# Side-chain substitutions in a minibinder against a histidine kinase

The target is a histidine kinase from Eubacteriales, possibly a single domain of it.

Target sequence: MYSYKDTLTKDITIALAHEVKSPISLIKANIEFLELENVLDNHKKNVSLIKSELNKISEIVSDFMVFCSQSYEMNLIKINLSDIIKNYIEKFNVYNNITFNLNCFNNTEDVTIIAGYSKVSIILSNIYKNCIESINNKQGYIETNVYIKDNNIIVDIIDNGNGIDDDIFKKVHEPFFTNKSNGSGLGIPICINAMKSINGDFEIFNNEGCGCTTRLTFKNQI

Starting minibinder sequence: MEEFIEAVRDRVDFLFDLIAALLREIAKNGISPDNEKYLEEILELLRIIRALLKDIARRLKEADQ

All structures and binding effects described here are computed rather than measured, and may be mistaken.

## The second binder helix and its neighbors

For L52K, the predicted outcome is no change in affinity, so the starting design remains the baseline. Leu52, in the binder's second helix, rests against target Glu19 and Val20. Lysine stays beside Glu19, without forming a salt bridge, and leaves Val20 to binder Leu53. That handover may compensate, although a few contacts farther along the helix also lapse.

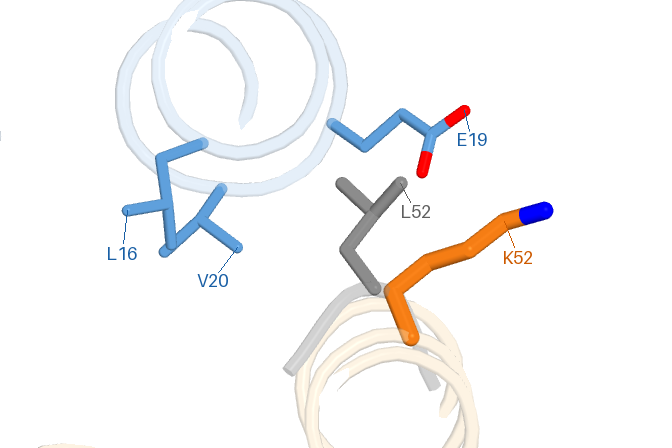
Close-up of L52K with target Leu16, Glu19 and Val20, showing the old side chain in gray, the new one in orange and target residues in blue. Dashes in these pictures mark polar contacts in a single prediction; the text goes by what most predictions agree on, which may be fewer bonds.

Taken together, R11Y+E41N+L45S appears to be binding-neutral and is not kept. In the first helix, Tyr11 lies against target Ile60, which the arginine only grazed. In the second, Asn41 gains a hydrogen bond to target Asn30, while the small Ser45 retains target Pro23 and Ile27 but no longer reaches Leu26. Gains and losses may cancel, but the trial cannot separate them.

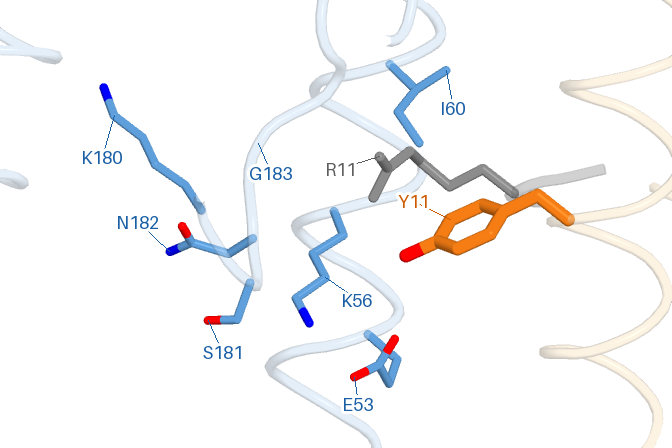
R11Y with target Glu53, Lys56, Ile60, Lys180, Ser181, Asn182 and Gly183.

With V12E+I49V+E62W, the binder likely ranks below the baseline in affinity, and the set is discarded. Shortening binder Ile49 to valine preserves contact with target Pro23 but gives up Val20. Positions 12 and 62 only brush target Ile57 and Lys5, respectively, before and after. Either the lost nonpolar contact or the carboxylate newly placed near Ile57 could be responsible.

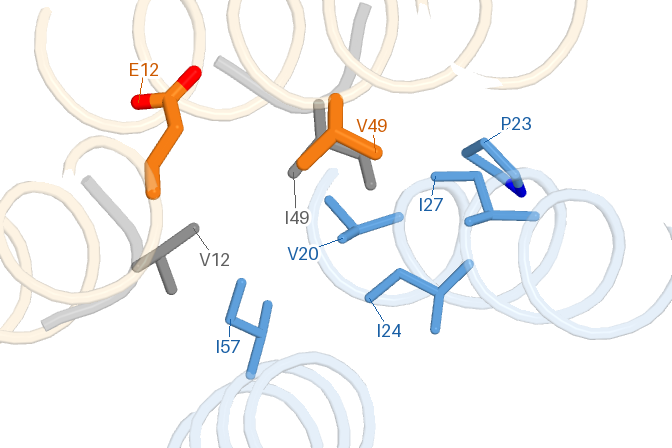
I49V and V12E with target Val20, Pro23, Ile24, Ile27 and Ile57.

For Y38R, the prediction is a gain of affinity, and this design becomes the baseline. Tyr38, early in the binder's second helix, lies against target Asn30, Phe33 and Leu34. Arginine maintains the contacts with Phe33 and Leu34 and forms a hydrogen bond to Asn30. Its long hydrocarbon stem and polar tip plausibly suit a patch where nonpolar side chains adjoin an amide.

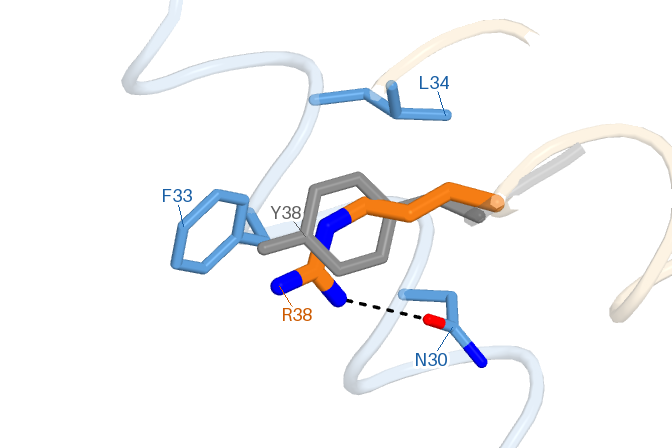
Y38R with target Asn30, Phe33 and Leu34.

## The amino terminus and sites along both helices

As a group, F4V+V8A+F16Y appears to favor binding, and all three substitutions join Arg38 in the baseline. Phe4, near the start of the binder's first helix, contacts target Ile60, Val61, Phe64 and Phe176, whereas valine retains only Phe176. Ala8 still meets target Ile60, and position 16 has no stable target contact with either ring.

Meanwhile, binder Ile5 gains target Phe64, binder Val12 gains Ile57, and binder Ile49 gains Ile24. Smaller side chains at positions 4 and 8 may let the helices settle more closely against the target, though no single substitution can be credited.

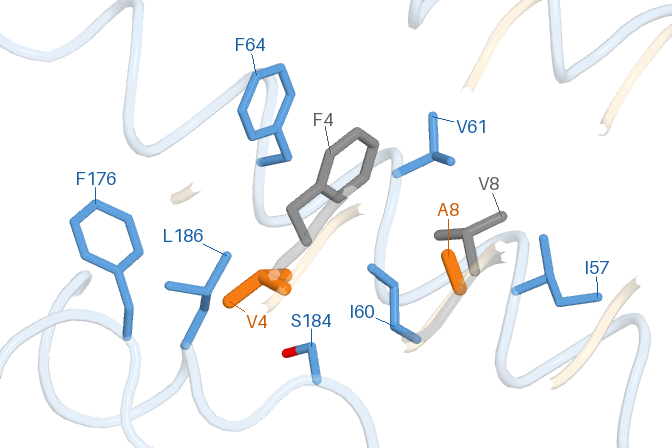
F4V and V8A with target Ile57, Ile60, Val61, Phe64, Phe176, Ser184 and Leu186.

With V4A+L45N+R59Y, the binder likely ranks alongside the baseline, which is retained. Ala4 still touches target Phe176, and Asn45 keeps the leucine's partners, target Pro23, Leu26 and Ile27. Tyr59 extends the arginine's contact with target Ile12 to Thr13 and Leu16, while binder Asp55 loses Leu16. Position 45 has now accepted both serine and asparagine in combinations, which suggests that it need not be hydrophobic.

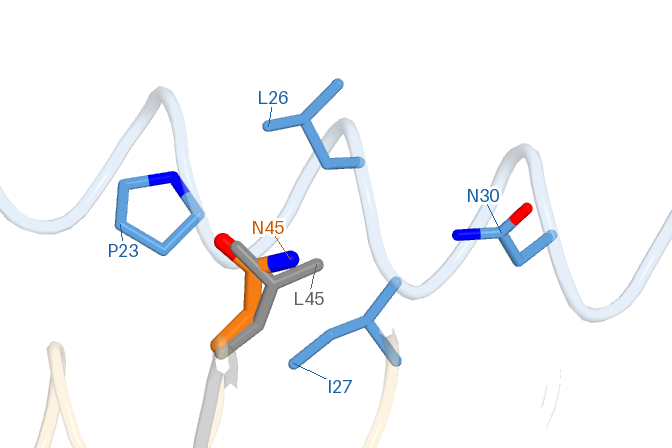
L45N with target Pro23, Leu26, Ile27 and Asn30.

For M1N, the computed outcome is a loss of affinity, so methionine stays. From the binder's amino-terminal loop, Met1 reaches target Phe64, Phe67 and Cys68; asparagine reaches only Phe67. A flexible, nonpolar methionine can mold itself to aromatic rings, and a short polar amide is probably a poor replacement on this surface.

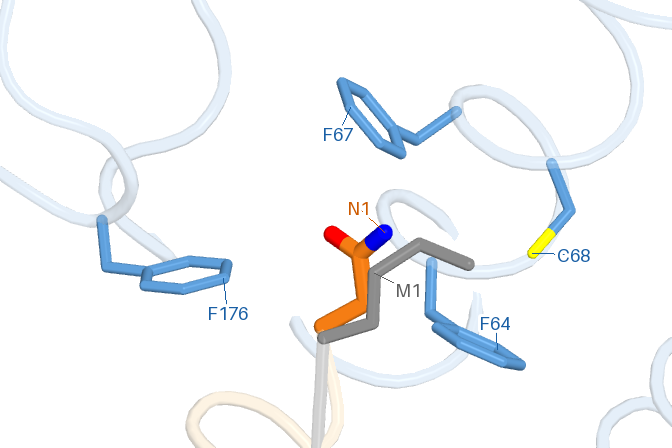
M1N with target Phe64, Phe67, Cys68 and Phe176.

## The middle of the first helix and the region around the turn

In combination, L22F+R38Y+I42M appears to disfavor binding and is not adopted. Binder Leu22 touches target His43, and phenylalanine adds Leu40, Asn46 and Ile50. Met42 adds target Ile31 to the isoleucine's partners, Ile27 and Asn30. Tyr38, however, gives up the arginine's hydrogen bond to target Asn30, although binder Glu41 acquires one, and binder Ile26 loses target Val39.

The return to tyrosine undoes a substitution predicted to help and may account for the decline, but the larger residues at 22 and 42 could also contribute.

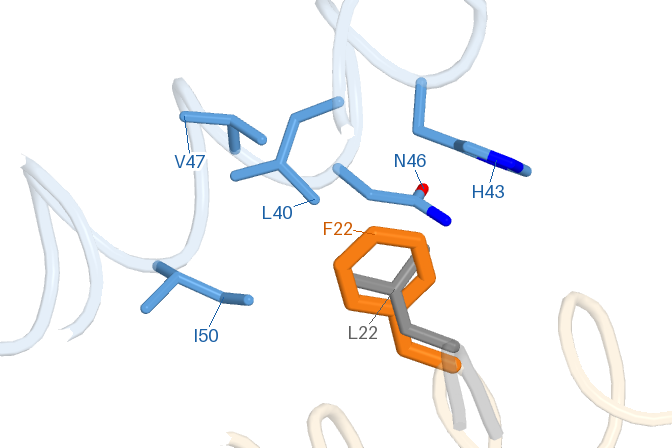
L22F with target Leu40, His43, Asn46, Val47 and Ile50.

With L15F, the binder likely ranks far below the baseline in affinity, and leucine is kept. Leu15, midway along the binder's first helix, sits against target Ile50, Glu53 and Leu54. Phenylalanine retains Ile50 and Leu54 but loses Glu53. That small change in contacts hardly explains so large an effect. One inference is that the site fits a branched aliphatic side chain closely and cannot comfortably house a rigid ring.

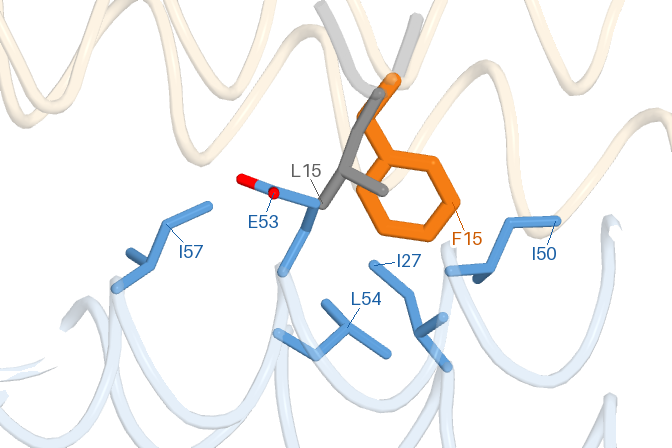
L15F with target Ile27, Ile50, Glu53, Leu54 and Ile57.

For F14L+D17G+E40L, no change in affinity is predicted, and the baseline stands. Binder Phe14 touches target Leu49 and Glu53, while leucine reaches only Glu53. Positions 17 and 40 make no sustained contact with the target in either form. The ring at 14 thus seems dispensable in this combination, in contrast to the sensitivity of neighboring Leu15.

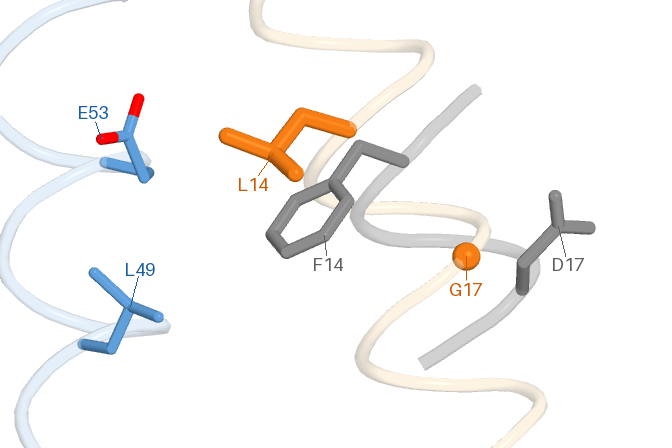
F14L and D17G with target Leu49 and Glu53.

## The surface around target Ile60 and Phe64

Taken together, I5W+A7Q+L53W appears to disfavor binding strongly and is discarded. Trp5 contacts target Phe64, as the isoleucine did, and position 7 remains without a stable target partner. In the second helix, Leu53 only skims target Val20 and Val61, whereas tryptophan presses against Ile60 and Val61.

Elsewhere, binder Met1 loses target Phe64 and Phe67, and binder Arg11 loses Ile57. One or both tryptophans may crowd this region and displace the start of the first helix. That reading agrees with the predicted cost of losing Met1 contacts in M1N.

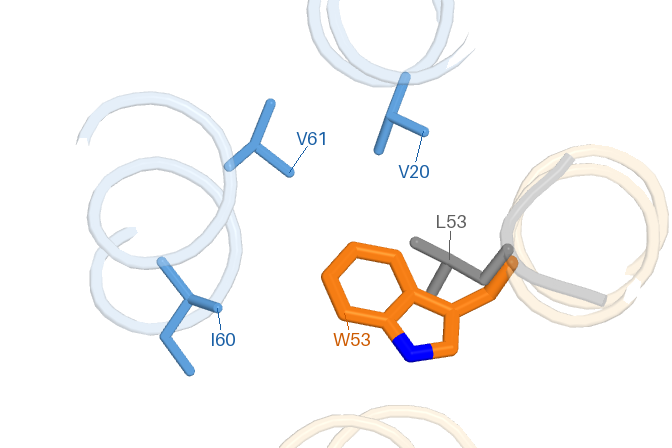
L53W with target Val20, Ile60 and Val61.

With V4A alone, the binder likely ranks level with the baseline, so valine stays. Alanine loses the valine's contact with target Phe176 and only grazes Ile60. The Phe176 contact therefore seems to contribute little.

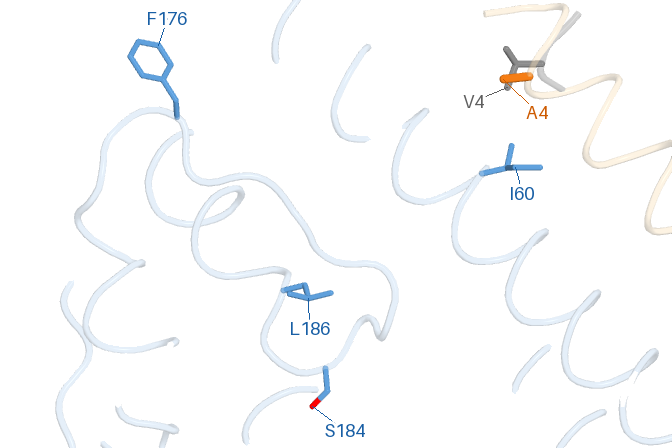
V4A with target Ile60, Phe176, Ser184 and Leu186.

## The two ends of the interface

For I19V+R38E+L46I, the predicted affinity is essentially unchanged, and the set is not carried forward. Binder Val19 keeps the isoleucine's contact with target Ile50, while Ile46 withdraws to the margin of target Ile27, which the leucine contacted. Glu38 still lies against target Phe33 and Leu34, but loses the hydrogen bond to Asn30 and brings a negative charge near target Glu37.

The contacts do not clearly explain this tolerance, though binder Leu15 gains target Ile57 and may compensate. The result cautions against attributing the predicted benefit of Arg38 wholly to its hydrogen bond. Replacing the tyrosine ring with a flexible chain may matter as well.

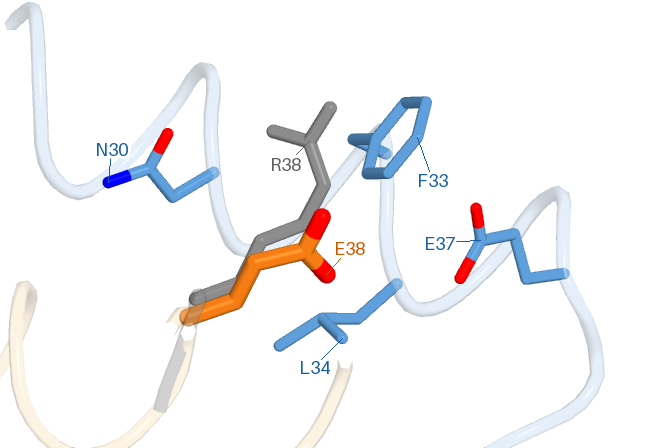
R38E with target Asn30, Phe33, Leu34 and Glu37.

Taken on its own, L39F appears to be binding-neutral, and leucine remains. Early in the binder's second helix, either side chain contacts target Leu34. The ring seems to have room here but finds no additional partner.

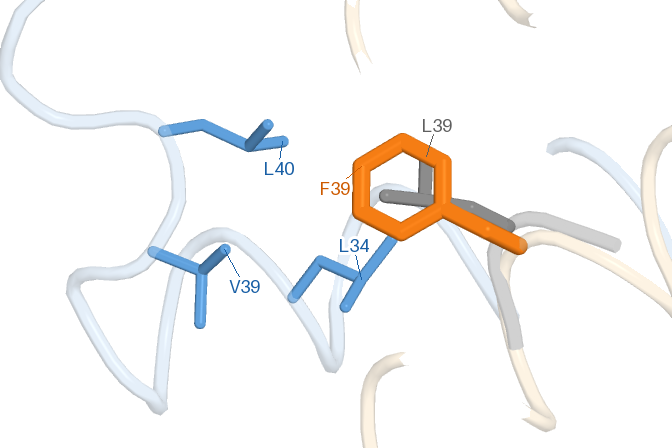
L39F with target Leu34, Val39 and Leu40.

With V4T, the binder likely ranks alongside the baseline, which is again retained. Threonine resembles valine in shape but carries a hydroxyl, and it contacts target Ile60 instead of Phe176. The similar predictions for valine, alanine and threonine suggest that this position accepts a small side chain without requiring a particular partner.

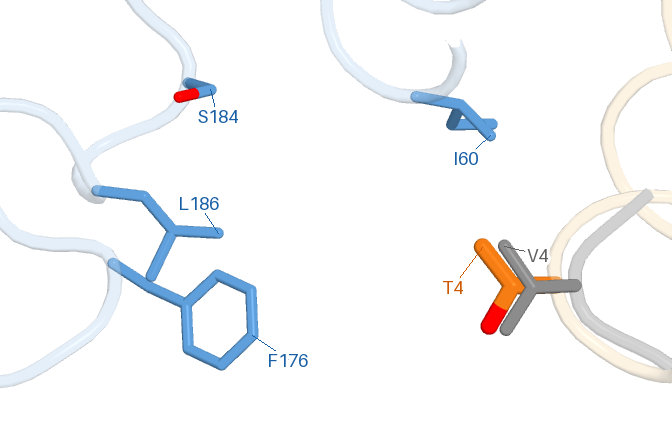
V4T with target Ile60, Phe176, Ser184 and Leu186.

## The resulting interface

The best design carries F4V+V8A+F16Y+Y38R. It is predicted to bind far better than the starting design, and its interface is modelled with confidence.

Final minibinder sequence: MEEVIEAARDRVDFLYDLIAALLREIAKNGISPDNEKRLEEILELLRIIRALLKDIARRLKEADQ

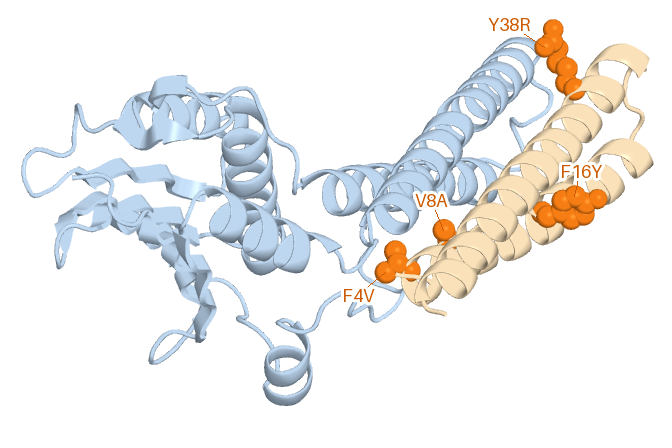
The whole final complex, with the target in pale blue, the binder in pale orange and side chains that differ from the start as orange spheres.

The predictions favor a largely nonpolar face spread across both binder helices. Its clearest requirements are a leucine-like side chain at position 15, against target Ile50, Glu53 and Leu54, and a long nonpolar residue at position 1, against target Phe64, Phe67 and Cys68. On the second helix, binder Ile42, Ile49 and Ile56 cover the target surface from Thr13 to Asn30, although none is tested in isolation. Salt bridges from binder Asp10 to target Lys180 and from binder Arg11 to target Glu53 accompany this packing, with their contributions unresolved.

At position 38, the predictions prefer arginine to tyrosine beside target Asn30, Phe33 and Leu34, though glutamate is tolerated in one combination. Small residues at 4 and 8 are favored as part of a set that includes Tyr16. Positions 14, 39, 45 and 52 appear more permissive.

The predictions argue against phenylalanine at 15 and a short polar residue at 1. They also disfavor the combinations that put tryptophans at 5 and 53, pair Glu12 with Val49, or enlarge 22 and 42 while restoring Tyr38. Across this interface, they favor side chains that fit the available space over those that simply touch more of the target.